The binder, a nanobody (VHH), covers a patch of strands, adjoining loops and one helix face on a DUF1902 domain-containing protein from Sphingomonadaceae. Structures and outcomes alike are computed, so every statement about binding is a prediction from a modeled interface.

Target sequence: MRESFELKVHLDRDEDTGRWFVSSSDIPGLWLEADNPVALMERIASAAPELIELNLDEIVESCRARQDGVRVKEWKPTARPSIRPVFDSPLELAYV

Starting nanobody, the first baseline: QVQLVESGGGLVQAGGSLRLSCAASGSILNIVAMGWYRQAPGKQREVVATSYLFLGIEYADSVKGRFTISRDNDKNTVDLQMNNLKPEDTADYYCRAMLAGHDNKREKYWGQGTQVTVSS

Numbering is sequential along each chain rather than by an antibody scheme. Substituted residues always belong to the binder, and the residues they touch belong to the target.

Round 1 makes Leu55→His in CDR2 and Arg106→Ala in CDR3. Leu55 lies against Leu30, Leu32, Ala47 and Leu51, while Arg106 rests on Phe21 and Trp31 and hydrogen-bonds to the backbones of Val22 and Ser23. The pair is predicted to boost binding and becomes the baseline. His55 stays on Leu32 and Leu51 and adds a hydrogen bond to the Gly29 backbone. Ala106 keeps the aromatic contacts and the backbone pairing with Ser23, suggesting that the long arginine is dispensable. Either substitution could supply the gain.

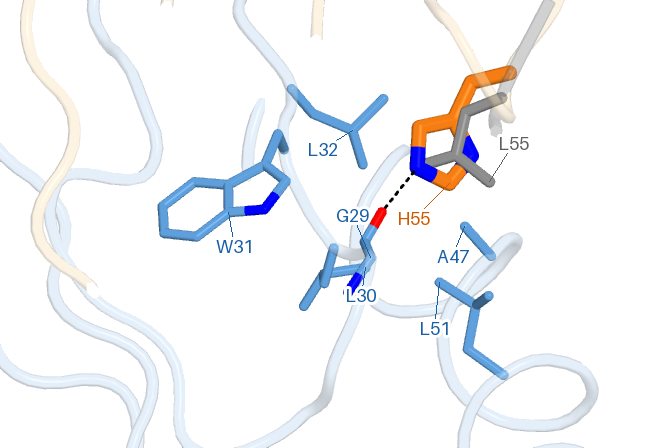
Leu55→His is shown near target Gly29, Leu32 and Leu51, with the old side chain gray, the new one orange and target residues blue. These views use one predicted model apiece and draw its polar contacts as dashes; some don't hold up in repeat predictions, and the text doesn't count them.

Round 2 combines Thr50→Lys and Tyr52→His in CDR2. Thr50 only grazes Glu33, whereas Tyr52 packs against Leu32 and Glu33 and hydrogen-bonds to the latter. The variant scores far below the baseline and is discarded. Lys50 forms a salt bridge with Glu33, but binder Arg96 loses its own, and His52 shifts to Trp31. The added charge may disrupt an existing network around Glu33.

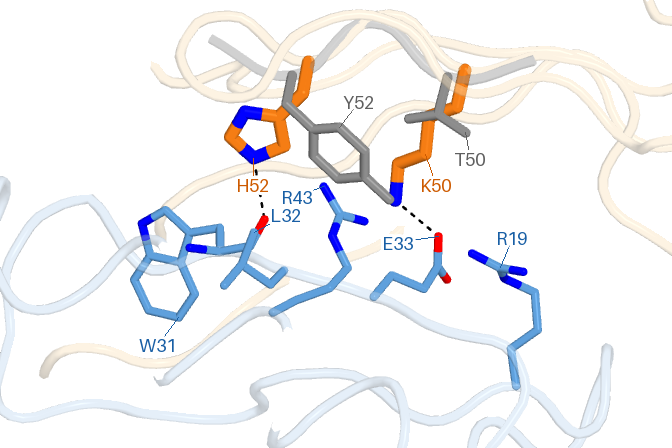
Tyr52→His and Thr50→Lys are shown with target Trp31, Leu32 and Glu33.

In round 3, Leu53→Asn changes a CDR2 residue with no lasting target contact, and Ala100→Val changes a CDR3 residue resting on Trp31. By the model, this design is more likely to bind, and both substitutions carry forward. Asn53 also makes no consistent contact, and Val100 remains on Trp31. Valine may cover more of the indole ring, although the contacts do not settle which substitution helps.

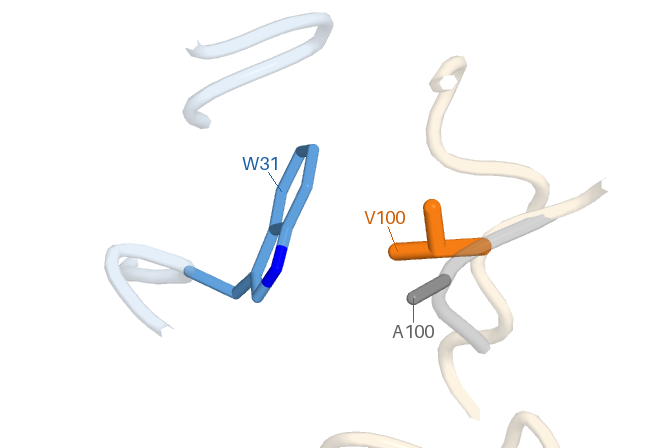
Ala100→Val is shown beside target Trp31.

Round 4 tests Tyr52→Arg and His55→Asn. The tyrosine engages Leu32 and Glu33, and the histidine touches Leu30 and Leu32 while bonding to the Gly29 backbone. Binding is predicted to diminish, so the baseline stands. Arg52 lets go of Glu33 and sits close to the like charge of target Arg43, and Asn55 merely brushes Ala47. Both repulsion and lost nonpolar packing are plausible causes.

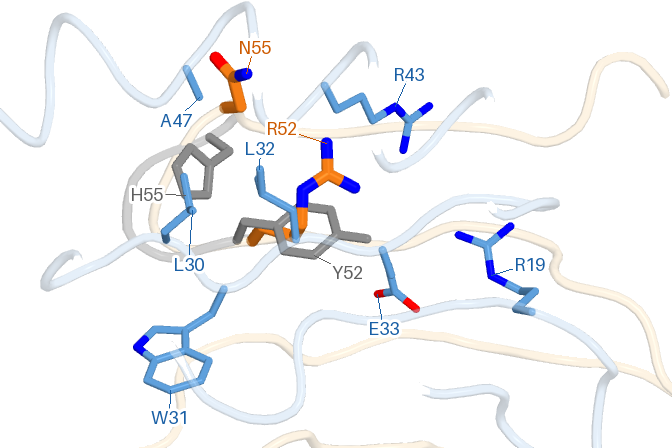
Tyr52→Arg and His55→Asn are shown with target Leu32, Glu33, Arg43 and Ala47.

Round 5 pairs Phe54→Ser, at a CDR2 contact with Gly29, with Arg96→Val, at the CDR3 residue that forms salt bridges with Asp14 and Glu33. The design scores below the baseline and is dropped. Ser54 touches Leu51, and Val96 has no persistent partner. Binder Lys108 takes up salt bridges with both acids, apparently without making up for the pair of changes.

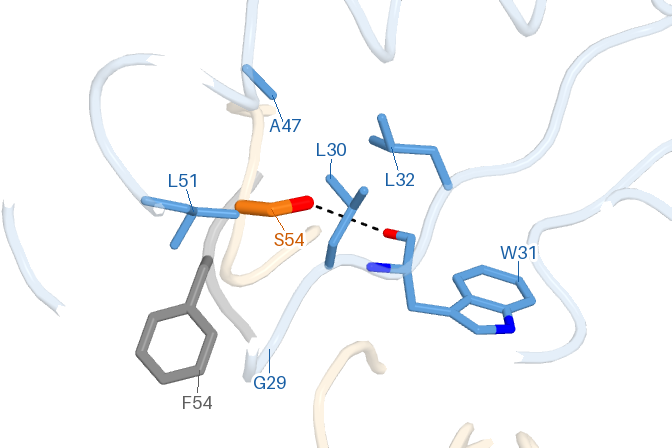
Phe54→Ser is shown near target Gly29 and Leu51.

Round 6 introduces Val32→Ile in CDR1, where valine lies on Trp31, together with Tyr52→His at the contact with Leu32 and Glu33. The model rates this variant less likely to bind, and it is not kept. Ile32 stays on Trp31, but His52 retains only packing against Glu33, and binder His55 loses its bond to the Gly29 backbone. A loosened CDR2 may account for the decline.

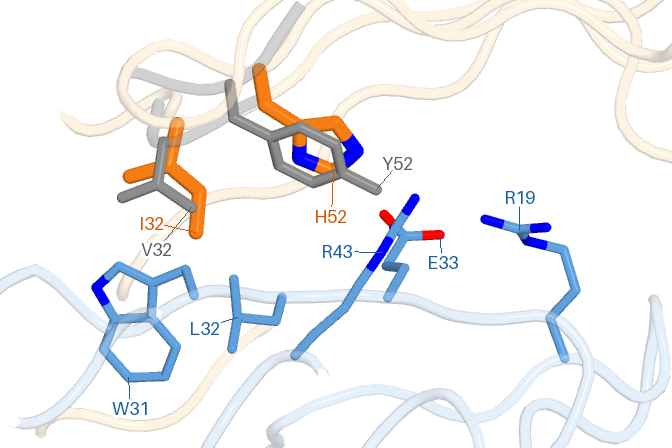
Tyr52→His and Val32→Ile are shown with target Trp31, Leu32 and Glu33.

Round 7 makes the single substitution Lys108→Phe in CDR3, where lysine lies against Asp14 and Phe21. It is predicted to boost binding and joins the baseline. Phe108 preserves those contacts and reaches Glu33, while binder Asn104 gains a hydrogen bond to Ser24. The lysine has no salt bridge in the preceding baseline, so a firmer nonpolar surface beside Phe21 probably serves better than its charge.

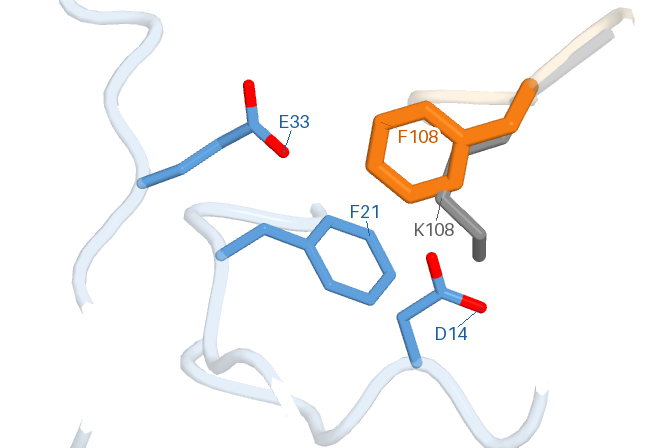
Lys108→Phe is shown among target Asp14, Phe21 and Glu33.

In round 8, Phe54→Met replaces the ring on Gly29, and Lys105→Gln replaces a CDR3 residue that hardly reaches Ser23. The variant scores about level with the baseline, which is retained. Met54 skims Gly29 and Leu51, and Gln105 hydrogen-bonds to Ser24. These peripheral contacts appear to count for little, or to offset each other.

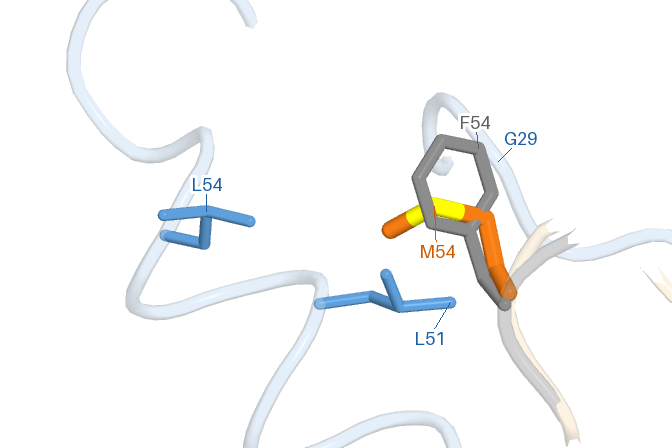
Phe54→Met is shown near target Gly29 and Leu51.

Round 9 brings Val32→Met at the Trp31 contact and Thr50→His at the fringe of Glu33. The combination is predicted to diminish binding and is set aside. Met32 still lies on Trp31, and His50 remains marginal to Glu33. The contacts do not explain the loss, though the larger side chains may fit less comfortably.

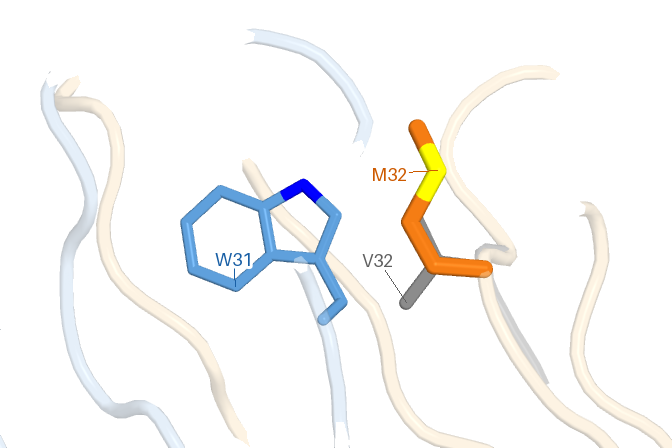
Val32→Met is shown beside target Trp31.

Round 10 applies Arg96→Met and Val100→Pro to the residues that engage Asp14 and Glu33 and rest on Trp31, respectively. This design is far less likely to bind, by the model, and the baseline is unchanged. No reliable binding arrangement emerges, so new contacts cannot be assigned. Methionine cannot form salt bridges and proline restricts the backbone, and either could unsettle CDR3.

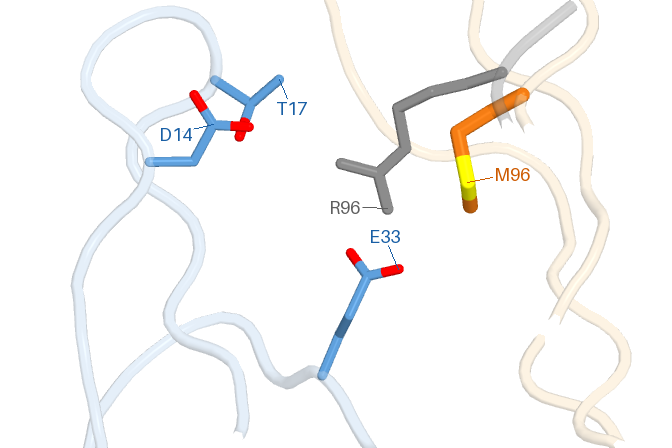
Arg96→Met is shown with target Asp14, Thr17 and Glu33.

Round 11 tests Lys105→Glu and Ala106→Ser. Lys105 has only a glancing contact with Ser23, while Ala106 nestles against Phe21, Ser23 and Trp31 and pairs with the Ser23 backbone. Predicted binding is essentially unchanged, and neither substitution is adopted. Glu105 remains peripheral despite the reversed charge. Ser106 keeps the backbone pairing and the Trp31 contact and bonds to the Val22 backbone, so a small polar residue seems to fit.

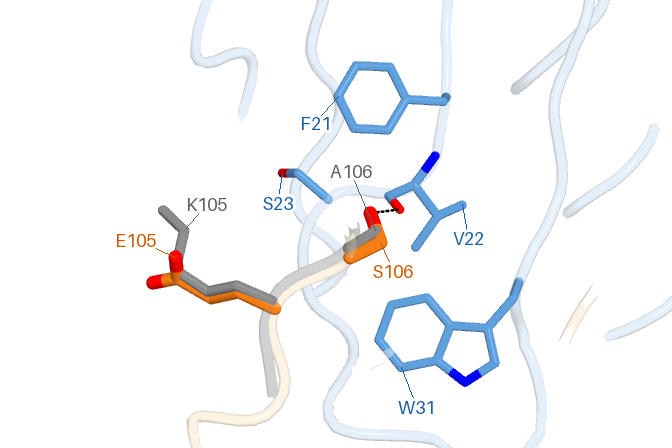
Ala106→Ser and Lys105→Glu are shown with target Phe21, Val22, Ser23 and Trp31.

Round 12 changes the same lightly engaged neighbor of Ser23 on its own, with Lys105→Arg. The design scores about the same as the baseline and is not carried forward. Arg105 reaches Asp88 to form a salt bridge. An exposed ion pair competes with water, which may be why it brings no clear gain.

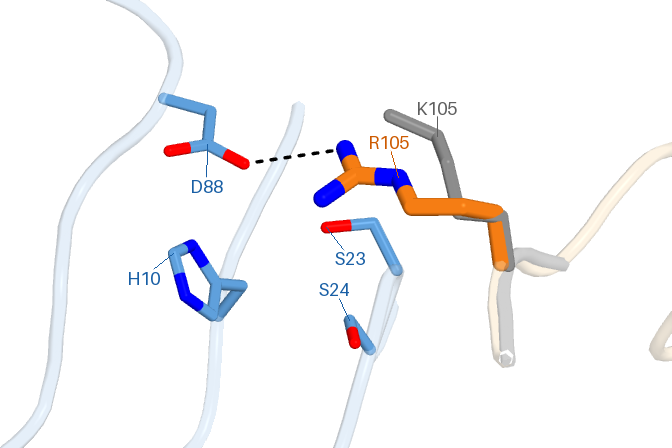
Lys105→Arg is shown with target Ser23, Ser24 and Asp88.

Round 13 combines Asn104→Arg and Phe108→Leu in CDR3. Asn104 hydrogen-bonds to Ser24 and the Ser25 backbone, and Phe108 covers Asp14, Phe21 and Glu33. The model finds the variant about as likely to bind, leaving the baseline in place. Arg104 keeps a backbone bond to Ser24 and pairs with Asp26, but approaches the positive Arg66. Leu108 holds Asp14 and Phe21. Gains and losses may cancel, and position 108 appears to accept a nonaromatic hydrophobe.

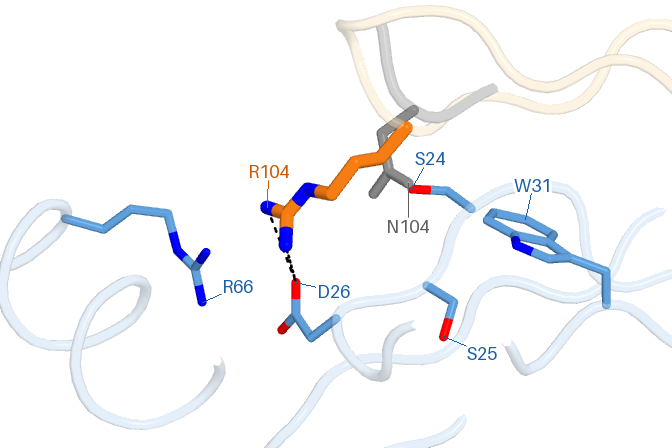
Asn104→Arg is shown with target Ser24, Ser25, Asp26 and Arg66.

Round 14 makes only Ala106→Val, beside Phe21 and Trp31 at the backbone pairing with Ser23. The substitution is predicted to diminish binding and is rejected. The nanobody docks differently, with Val106 against Leu32, Arg43 and Ala47 and its backbone bonded to Ser46. Because arginine, alanine and serine all preserve the Ser23 pairing, the likely obstacle is branching next to the backbone rather than overall size.

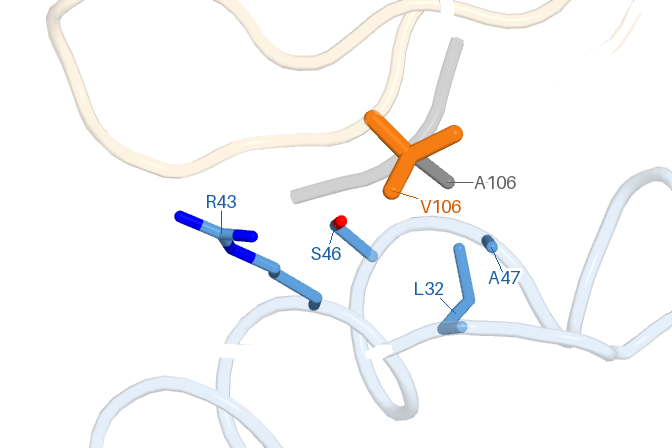
Ala106→Val is shown with target Leu32, Arg43, Ser46 and Ala47, with the baseline superposed on the variant.

In round 15, Arg96→Leu and Asn104→Leu replace the partner of Asp14 and Glu33 and the partner of Ser24 and Ser25. The result scores far below the baseline and is abandoned. The binder moves, leaving Leu96 just within reach of target Leu54 and placing Leu104 on Ala39, Glu42 and Arg43. Neither leucine can reproduce the polar side-chain bonds, which probably help set the orientation.

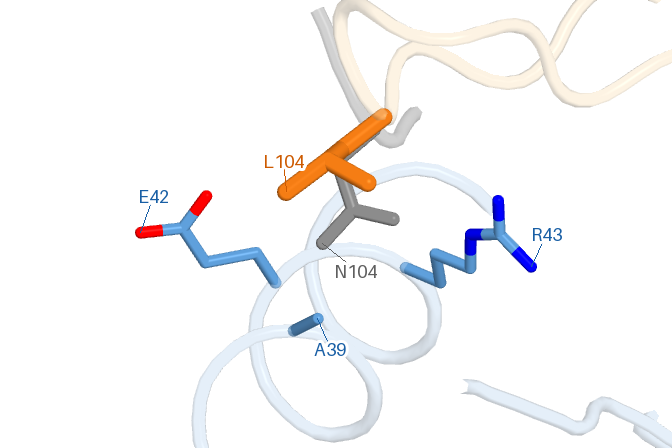
Asn104→Leu is shown with target Ala39, Glu42 and Arg43, with the baseline overlaid on the variant.

Round 16 examines Tyr52→His alone, at the contact with Leu32 and Glu33. By the model, the design is less likely to bind, so tyrosine stays. His52 keeps the same partners and a hydrogen bond to Glu33, yet elsewhere binder His55 loses Leu30, binder Met98 loses Trp31, and binder Asn104 loses a bond to Ser24. The larger ring may seat the interface better, and its removal plausibly contributes to rounds 2 and 6.

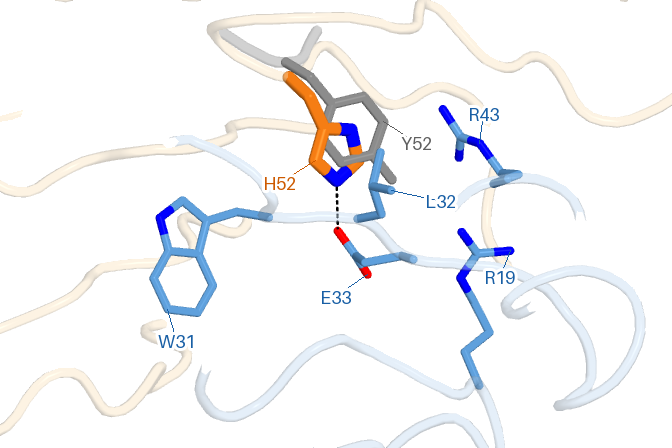
Tyr52→His is shown with target Trp31, Leu32 and Glu33.

Round 17 installs Arg96→Tyr at the salt bridges with Asp14 and Glu33, and Asn104→Tyr at the hydrogen bonds with Ser24 and Ser25. Binding is predicted to diminish sharply, and the baseline holds. The nanobody again takes a different position, with Tyr96 lacking a stable contact and Tyr104 on Ala39, Glu42 and Arg43. A hydroxyl on a bulky ring seems unable to stand in for the original polar groups, although the two effects are not separated.

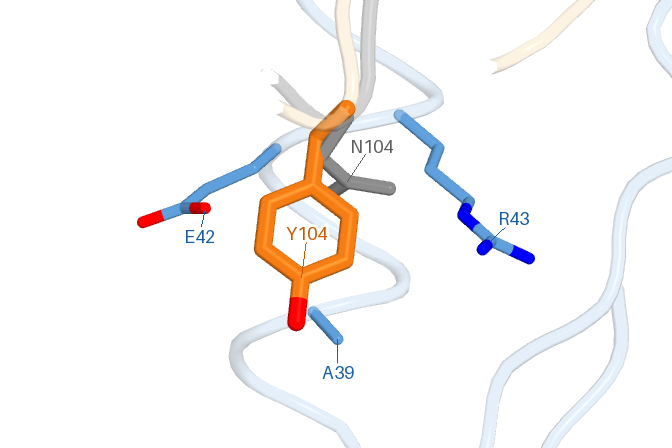
Asn104→Tyr is shown with target Ala39, Glu42 and Arg43, with the baseline superposed on the variant.

Round 18 tries Phe54→Leu and His55→Phe. Phe54 rests on Gly29, and His55 bonds to that residue's backbone while touching Leu30, Leu32 and Leu51. The variant scores on a par with the baseline, which remains in use. Leu54 stays on Gly29, and Phe55 spreads across Gly29, Leu30, Leu32, Ala47 and Leu51. Broader nonpolar packing may compensate for the missing hydrogen bond.

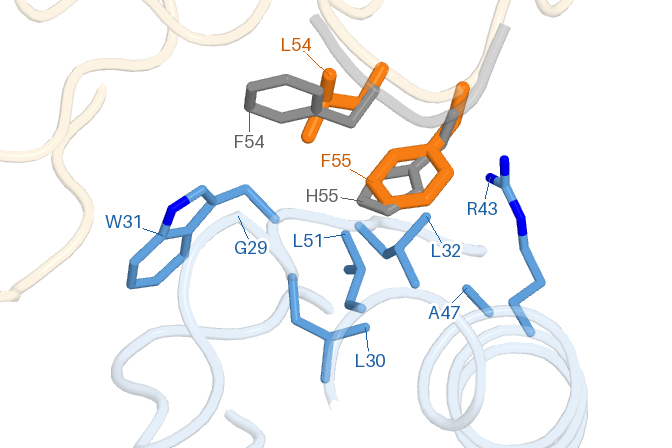
His55→Phe and Phe54→Leu are shown with target Gly29, Leu30, Leu32, Ala47 and Leu51.

Round 19 joins Val32→Ile, on Trp31, with Ala106→Ile, at the site formed by Phe21, Ser23 and Trp31. The model makes this design less likely to bind, and it is not retained. Binder Ile32 leaves Trp31 and only brushes target Leu32. Ile106 lies against Leu32, Arg43 and Ala47 and bonds through its backbone to Ser46, as valine does in round 14, again suggesting that branching is poorly accommodated.

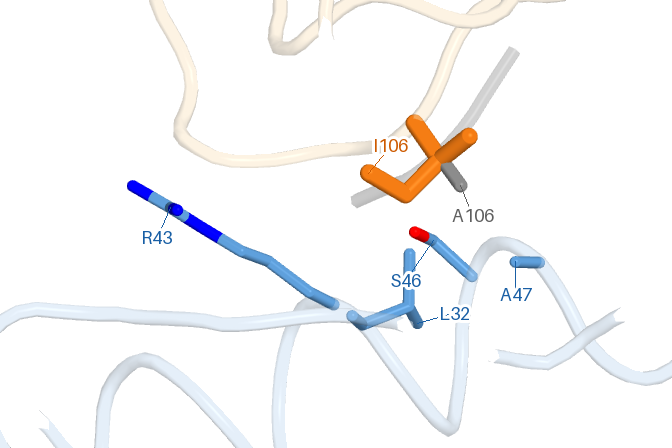
Ala106→Ile is shown with target Leu32, Arg43, Ser46 and Ala47, with the baseline overlaid on the variant.

The best design is the baseline from round 7, carrying Leu53→Asn, Leu55→His, Ala100→Val, Arg106→Ala and Lys108→Phe. It scores far above the starting nanobody, and its interface is predicted with confidence.

Final sequence: QVQLVESGGGLVQAGGSLRLSCAASGSILNIVAMGWYRQAPGKQREVVATSYNFHGIEYADSVKGRFTISRDNDKNTVDLQMNNLKPEDTADYYCRAMLVGHDNKAEFYWGQGTQVTVSS

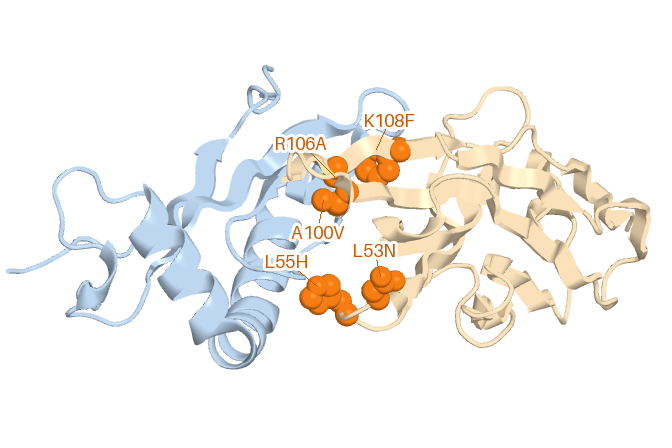
The final complex is shown with the target pale blue, the binder pale orange and side chains that differ from the start as orange spheres.

The predictions favor a binder that combines nonpolar cover of target Phe21, Trp31 and Leu32 with a polar network around target Asp14 and Glu33. Binder Arg96 pairs with both acids, and every design lacking it scores lower, although each carries a second substitution. Binder Tyr52 packs on target Leu32 and bonds to Glu33, and histidine is a poorer substitute. Binder Tyr37, Glu58 and Trp110 add contacts with target Asp16, Thr17, Arg19, Glu33 and Arg43, but are not varied here.

Along the target strands, the model prefers alanine or serine at binder position 106, preserving the backbone pairing with Ser23, and a hydrophobic side chain at 108 beside Phe21. Binder position 104 accepts asparagine or arginine near target Ser24. Valines at binder positions 32 and 100 suit target Trp31, and histidine or phenylalanine at 55 suits the patch of target Leu30, Leu32 and Leu51. Binder position 105 is permissive, and 54 accepts several hydrophobic residues.

The changes to avoid, on these predictions, are β-branched residues at binder position 106, loss of Arg96 and replacement of Tyr52. Larger residues at 32 or 50, asparagine at 55, proline at 100, and leucine or tyrosine at 104 are also suspect, though each appears only in paired substitutions. An extra salt bridge at the rim brings no predicted benefit on its own.